Biochemist: What surface does the binder cover on this target, a DUF3558 domain-containing protein from Streptomyces?

Target: MVSMLALAMGVSACGDAKSYAVPDRLCGVSVEPALLKPLLPAGEELKAEPRYVGDDEFPGSEGALRCMVTVDGKNALYVQEFSGQNSFDVLEHARKSFFDRNPQKIKGVANAVVADGKFLAVTPCGNGKKNHLLDIDMNMPVGEAGDLRDELERFATAYLPVGKKKMGCEQ

Starting binder: MDYTPEEEEVIKQGKEIIKEYLEKGISLKEFKRKLRKYRRKNKKTFRQSYPVNAEWQSMLESVKKALQ

Here is the predicted structure of the unmutated complex.
């Protein structure tokens, strides 16, 4: 006698704006799901995968971490970290490079800006190392991204010490 | 944004290679060869200077748009 038990379990994630679980880790870096959640679009499937740059696109940064977050196959959030960086005035750079995103200094981090859908910080790594750089970019409509500056700042500020620790920076 | 003299020179060299490709019509093969040599010559600056990398990526994006 052969008994075939075919259990077809269709899990439909309809009805909710975010039908995926908001992760507590991005490409090996622990994150707070509650701080990440507002930065993510509606959808059914989230993936967070390392992005590897080919030889022809050499970014030149040692110790780089590049994490691409997608929802339903569309880019949602891009997190880059570099070690060994020369310092520079982040606000001055931001005004040249993304002035149309209205970059402004933030209170909790001396050399950092938040802008519409973008965060950039350069802070000492410590341990005789140069600087750590954190660069976060949201793929979201401009007006919508502008409404989330506080959320982006909170996420990025919480991310910084964890990202620095993973790269071997002094806490 | 105040680049150091070294950073300014690296940016200038990159702009000249792009001009040779887009305006003077060197081949794609020659363009790639010049980029590899330029990257090797300036490896330390590219490794350590986010603003030079950002400027370079912006210039490459302009090349991509010019060819569409």
């Amino acid at each position: 006698m052969v008994s075939m038990l075919a259990l077809a379990m269709g899990v439909s994630a309809c009805g909710d704006a975010k039908s995926y679980a908001v992760p507590d880790r991005l490409c090996g870096v622990s994150v707070e799901p509650a701080l990440l959640k507002p930065l993510l679009p509606a959808g059914e499937e989230l993936k967070a995968e390392p992005r590897y740059v080919g030889d022809d696109e050499f970014p030149g940064s040692e110790g780089a971490l590049r994490c691409m977050v997608t929802v339903d196959g569309k880019n949602a959030l891009y997190v880059q970290e570099f070690s060994g960086q020369n310092s520079f005035d982040v606000l001055e750079h931001a005004r040249k490079s993304f002035f149309d995103r209205n970059p402004q200094k933030i209170k909790g981090v001396a050399n950092a800006v938040v802008a519409d859908g973008k965060f950039l910080a350069v802070t000492p790594c410590g341990n005789g190392k140069k600087n750590h750089l954190l660069d976060i970019d949201m793929n979201m409509p401009v007006g919508e991204a502008g409404d989330l500056r506080d959320e982006l700042e909170r996420f990025a500020t919480a991310y910084l010490p964890v990202g620095k620790k993973k790269m071997g920076c002094e806490q | 944004m105040d680049y150091t003299p070294e950073e300014e020179e690296v940016i200038k060299q990159g702009k000249e290679i792009i001009k040779e490709y887009l305006e003077k019509g060197i081949s794609l093969k020659e363009f790639k060869r010049k980029l590899r040599k330029y990257r090797r010559k300036n490896k330390k600056t590219f490794r350590q200077s986010y603003p030079v990398n950002a400027e370079w990526q912006s210039m490459l994006e302009s090349v991509k748009k010019a060819l569409q």

Structural biologist: It covers a hydrophobic patch of target Phe82, Phe88, Leu120 and Leu133, bordered by His93 and Asp135, and reaches an acidic loop running from Asp55 to Glu62. The structures and binding effects we discuss are all computed predictions, not measurements.

Biochemist: What happens with binder Tyr3 to Glu, Tyr50 to Ser and Ala54 to His?

Structural biologist: That mutant underperforms the start badly in silico, with no reliable pose. Tyr3, in the opening loop, loses its hydrogen bond to target Lys96. In helix 3, Ala54 originally grazes target His93, while Tyr50 lies against the hydrophobic patch and hydrogen-bonds to target Asp135. Serine probably leaves that space unfilled, though the mutations aren't separated.

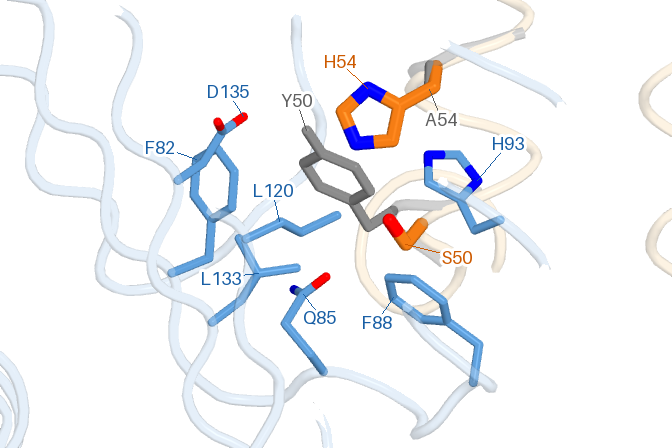
Tyr50 to Ser and Ala54 to His, overlaid on the earlier pose, with old side chains gray, new ones orange and target residues, including Phe88 and Asp135, blue. These views use one predicted model apiece and draw its polar contacts as dashes; the description keeps to bonds found in a majority of the models.

Biochemist: And Gln48 to Asn with Tyr50 to Leu?

Structural biologist: It also underperforms heavily in silico, and no placement is convincing. Gln48, in helix 2, normally pairs backbones with target Asn86 and hydrogen-bonds to target Lys130. Asparagine has less reach, and leucine lacks tyrosine's ring and hydroxyl, so either could be responsible.

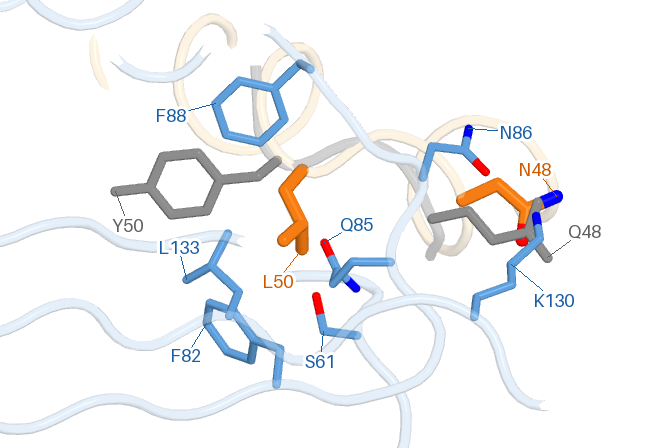
Tyr50 to Leu and Gln48 to Asn, overlaid on the earlier pose near target Phe88 and Lys130.

Biochemist: What about Arg39 to Thr and Pro51 to Ile?

Structural biologist: In silico, it runs level with the start, which we keep. The pose differs. In helix 2, position 39 trades a hydrogen bond to the target's Asp55 backbone for packing on Glu62. In helix 3, position 51 leaves target Phe88 and only brushes His93.

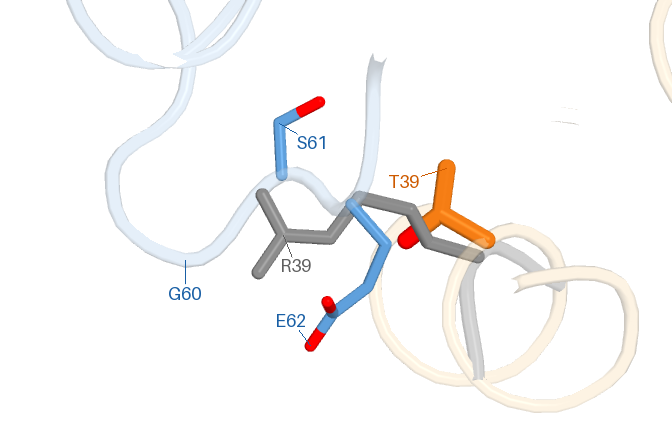
Arg39 to Thr near target Glu62, with the old binder laid onto the new pose.

Biochemist: How do Asn53 to Arg and Trp56 to Tyr fare?

Structural biologist: This pair outperforms the start in silico and becomes the running best. Both sit in helix 3. Asn53 only skims the target's acidic loop, whereas the longer arginine packs on target Phe82 and hydrogen-bonds to Gln85. Tyr56 rests on target Pro59, where tryptophan has no lasting contact. These gains seem to outweigh binder Tyr50 leaving target Phe82 and binder Arg47 no longer packing on target Gly60.

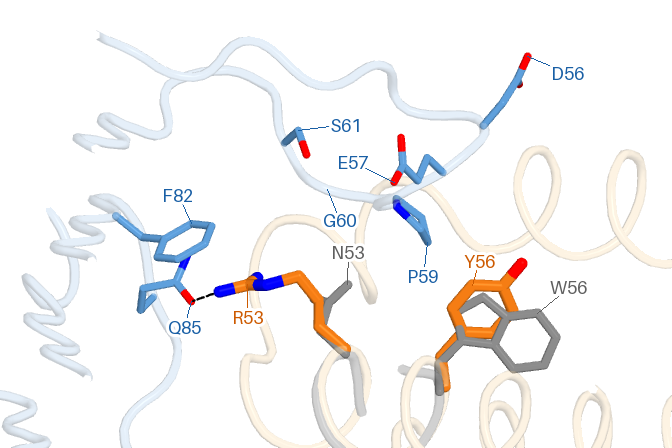
Asn53 to Arg and Trp56 to Tyr beside target Pro59, Phe82 and Gln85.

Biochemist: From there, Met1 to Gln, Tyr3 to Leu and Tyr56 to Phe?

Structural biologist: The mutant underperforms the running best in silico. Met1's packing on target Phe88, Glu92 and His93 dwindles to glancing contact with polar glutamine. Leu3 cannot keep the hydrogen bond to target Lys96, and Phe56 leaves target Pro59. Both tyrosine hydroxyls may matter, but neither is tested alone.

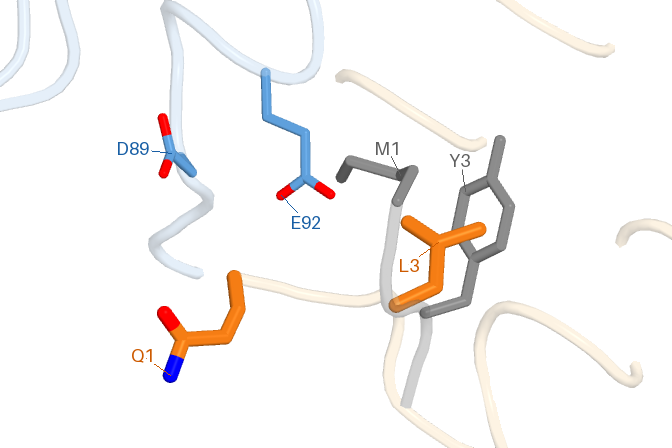
Met1 to Gln and Tyr3 to Leu near target Asp89 and Glu92, with the old binder laid onto the new pose.

Biochemist: Ser49 to Lys and Ala54 to Asn?

Structural biologist: They underperform by a wide margin in silico, leaving the pose uncertain. Ser49, in the loop before helix 3, just touches target Gln85 and Asn86, and Ala54 just touches target His93. Larger side chains may not fit there.

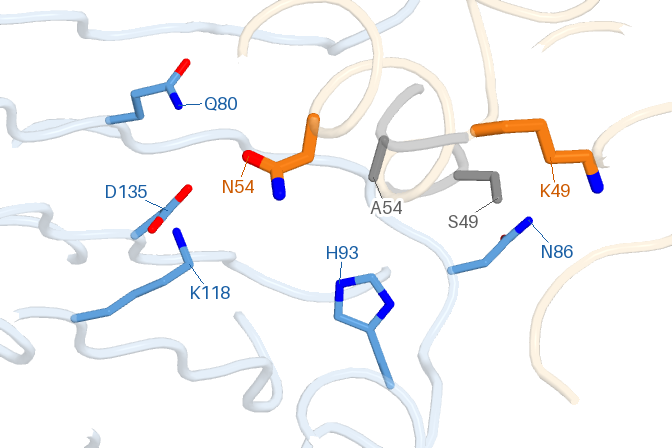
Ala54 to Asn and Ser49 to Lys near target Asn86, His93 and Asp135.

Biochemist: What of Lys15 to Gln and Leu28 to Ser?

Structural biologist: The result in silico is essentially unchanged, so the running best stays. These positions, in helices 1 and 2, make no sustained target contact before or after.

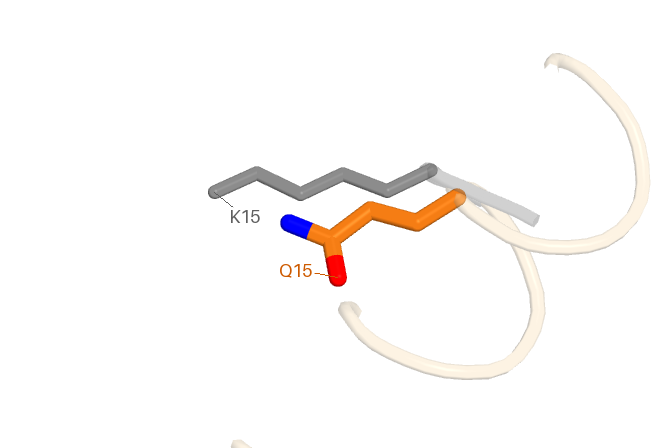
Lys15 to Gln, with no target residue close enough to draw.

Biochemist: And Phe46 to Met with Glu55 to Asn?

Structural biologist: In silico, that combination underperforms. Methionine in helix 2 still packs on target Pro59, as phenylalanine does, but neutral Asn55 in helix 3 gives up the salt bridge to target Lys96. The lost charge pair is a plausible cost, as is the lost ring.

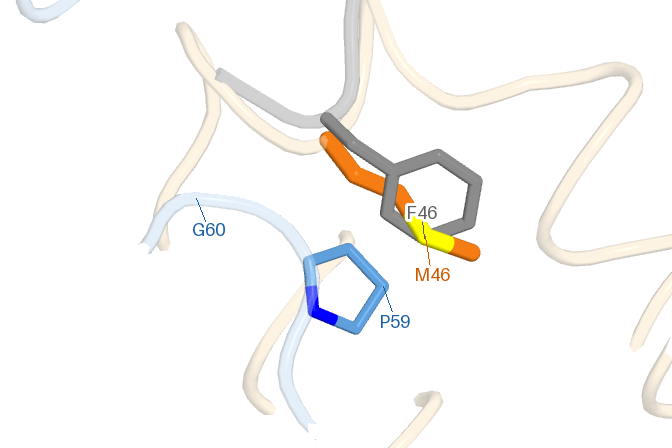
Phe46 to Met beside target Pro59 and Gly60.

Biochemist: How about Asp2 to Asn, Lys19 to Asp and Met59 to Ile?

Structural biologist: Together they outperform the running best in silico and are carried forward. Asp2 has no stable contact, but Asn2 packs on target Asp89 and Glu92 and hydrogen-bonds to the Asp89 backbone. Removing a negative charge probably eases that approach. Binder Met1 lets go, while Tyr3 now packs on target Phe88 and hydrogen-bonds to His93. Binder Glu7, in helix 1, bonds to target Asn86. Binder positions 19 and 59 stay clear of the target, though they could contribute indirectly.

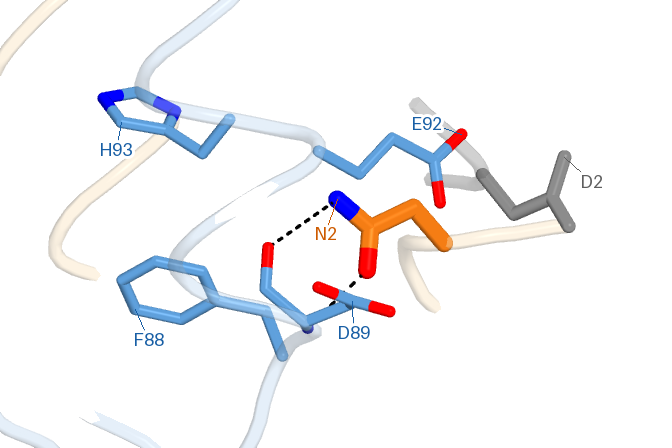
Asp2 to Asn near target Phe88, Asp89, Glu92 and His93.

Biochemist: On that design, Tyr50 to Pro, Arg53 to Val and Gln57 to Leu?

Structural biologist: The mutant underperforms severely in silico and finds no dependable pose. It removes Tyr50's ring from the hydrophobic patch, Arg53's reach to target Phe82 and Gln85, and Gln57's hydrogen bond to the target's Glu57 backbone. Proline might also reshape the start of helix 3.

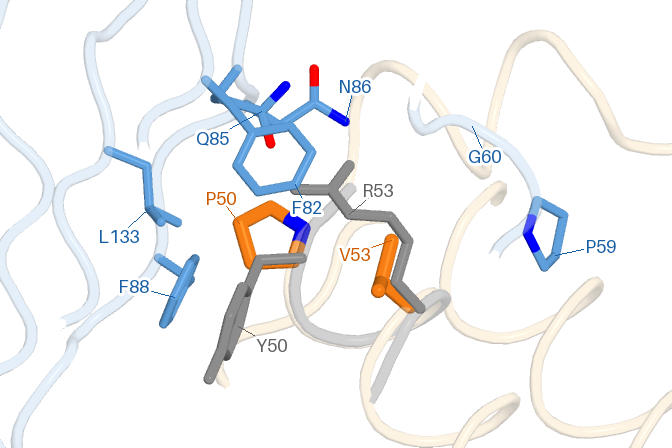
Tyr50 to Pro and Arg53 to Val, overlaid on the earlier pose near target Phe82, Gln85 and Phe88.

Biochemist: What about Glu8 to Lys, Gln57 to Leu and Leu60 to Ile?

Structural biologist: This one underperforms in silico. Binder Leu57 still packs on target Phe58 but lacks the amide to bond with the target's Glu57 backbone. Further along helix 3, Ile60 loses leucine's packing on that glutamate, and binder Arg39 and Tyr56 shed contacts too, suggesting a looser hold on the acidic loop. Position 8, in helix 1, stays off the interface.

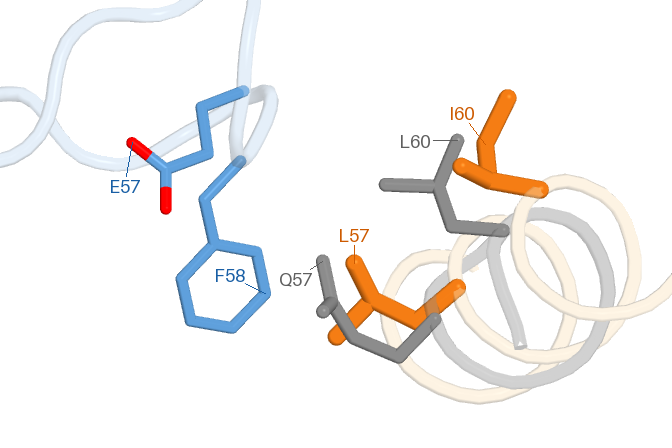
Gln57 to Leu and Leu60 to Ile beside target Glu57 and Phe58.

Biochemist: Phe46 to Trp and Pro51 to Phe?

Structural biologist: They underperform sharply in silico. The pose shifts, and Trp46 loses target Pro59. Phe51 keeps proline's contact with target Phe88 and adds His93, but binder Tyr3 loses both, so the new ring may be displacing it.

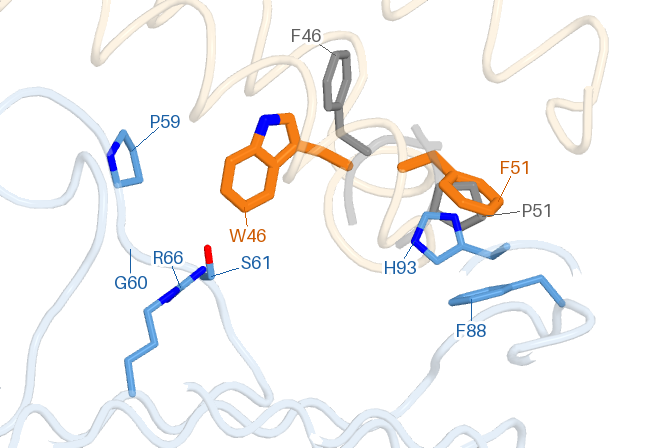
Phe46 to Trp and Pro51 to Phe near target Pro59, Phe88 and His93.

Biochemist: And Asn2 to Ala, Arg47 to Tyr and Gln57 to Arg?

Structural biologist: The running best holds, as this mutant underperforms in silico. Tyr47, in helix 2, packs broadly on the target around Gly60 and Phe82 and hydrogen-bonds to Ser83, but forfeits arginine's salt bridge to Glu62. Ala2 loses target Asp89, binder Tyr3 disengages, and binder Arg57 merely grazes target Phe58. The added packing apparently fails to repay these losses.

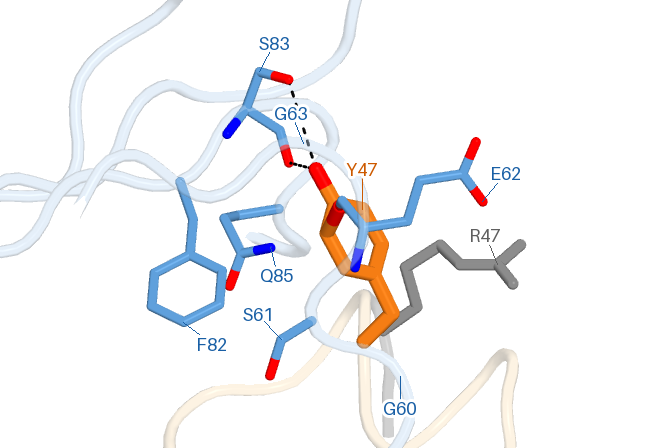
Arg47 to Tyr among target Gly60, Glu62, Phe82 and Ser83.

Biochemist: What comes of Asn2 to Asp with Tyr56 to Leu?

Structural biologist: It underperforms greatly in silico. Asp2 loses its target contacts, consistent with repulsion from target Asp89 and Glu92, and binder Tyr3 detaches again. Leu56 loses tyrosine's hydrogen bond to the target's Asp56 backbone and its packing on target Glu57 and Pro59. Both edges of the interface suffer, so blame may be shared.

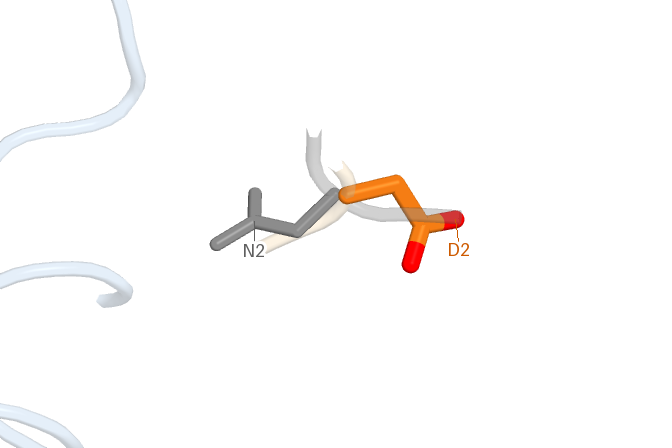
Asn2 to Asp, with the old binder laid onto the new pose and no target residue near enough to draw.

Biochemist: Glu7 to Tyr, Arg39 to Phe and Gln48 to Met?

Structural biologist: In silico, this trio underperforms by a long way. Tyr7 drops the hydrogen bond to target Asn86. Phe39 keeps target Pro59 but loses Asp56, which suits arginine's charge better. Met48 retains the backbone pairing and packs on target Lys130, without glutamine's hydrogen bond to it. Binder Tyr3 also comes away. Greasier side chains seem poor substitutes along this polar rim.

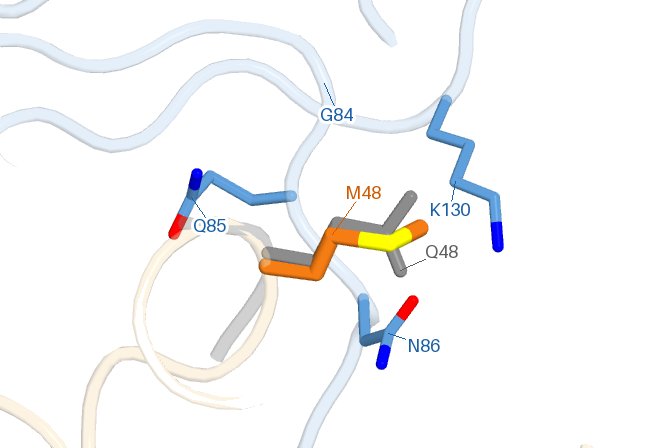
Gln48 to Met beside target Asn86 and Lys130.

Biochemist: How about Glu7 to Trp, Pro51 to Tyr and Arg53 to Glu?

Structural biologist: That mutant underperforms drastically in silico, without a trustworthy pose. It replaces binder residues that touch target Asn86, Phe88, Phe82 and Gln85. The large rings may crowd the site, and Glu53 puts negative charge near the acidic loop, but the cause is unresolved.

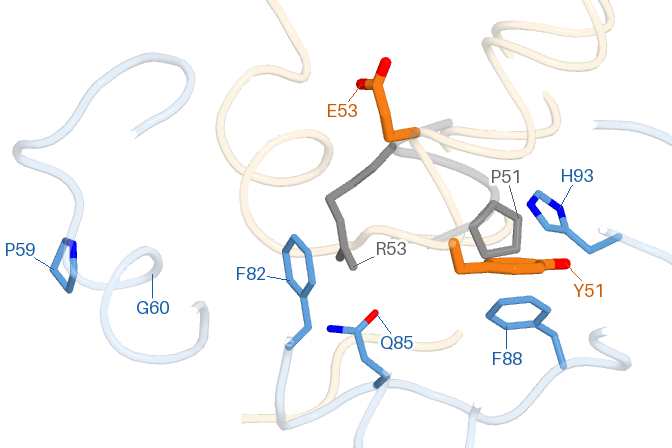
Pro51 to Tyr and Arg53 to Glu near target Phe82, Gln85 and Phe88.

Biochemist: And Arg39 to Tyr, Pro51 to Lys and Tyr56 to Trp?

Structural biologist: It underperforms the running best in silico. Tyr39 keeps target Pro59 but loses Asp56. Trp56 packs on target Phe58 and Pro59 without tyrosine's backbone hydrogen bond. Lys51 still contacts target Phe88, yet binder Tyr3 and Glu7 lose their holds. Packing again seems unable to replace polar contacts.

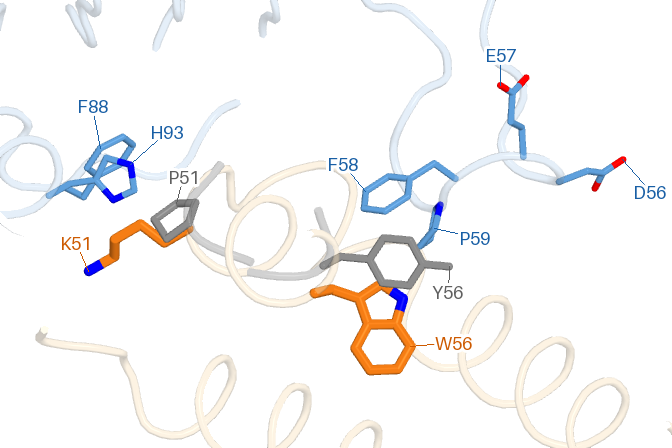
Tyr56 to Trp and Pro51 to Lys near target Phe58, Pro59 and Phe88.

Biochemist: Which design is best overall?

Structural biologist: The one carrying Asp2 to Asn, Lys19 to Asp, Asn53 to Arg, Trp56 to Tyr and Met59 to Ile. It far outperforms the start in silico, with a confidently predicted interface.

Final binder: MNYTPEEEEVIKQGKEIIDEYLEKGISLKEFKRKLRKYRRKNKKTFRQSYPVRAEYQSILESVKKALQ

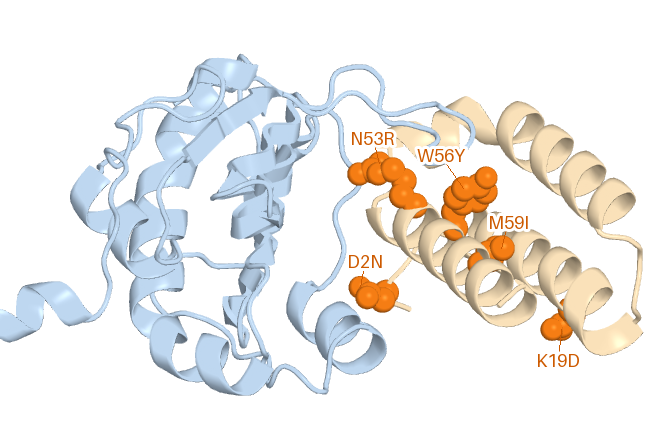
The final complex, with the target pale blue, the binder pale orange and side chains that differ from the start as orange spheres.

Biochemist: So what does this target want from a binder?

Structural biologist: The predictions favor Tyr50 at the center, its ring on the hydrophobic patch and its hydroxyl available to target Asp135, with compact neighbors at 49, 51 and 54. Around it, they favor long polar side chains: Arg47 for target Glu62, Gln48 for target Lys130, Arg53 for target Phe82 and Gln85, and Glu7 for target Asn86.

Along the acidic loop, they favor binder Tyr56 and Gln57, which both pack and hydrogen-bond to backbone, supported by Arg39, Phe46 and Leu60. At the opposite edge, they favor neutral Asn2, with Tyr3 against target Phe88 and His93.

Every mutant combines mutations, so individual preferences remain inferences. Still, the predictions argue against replacing Tyr50, putting large rings at 51, bringing negative charge toward acidic target residues, or trading hydrogen bonds and salt bridges for packing alone.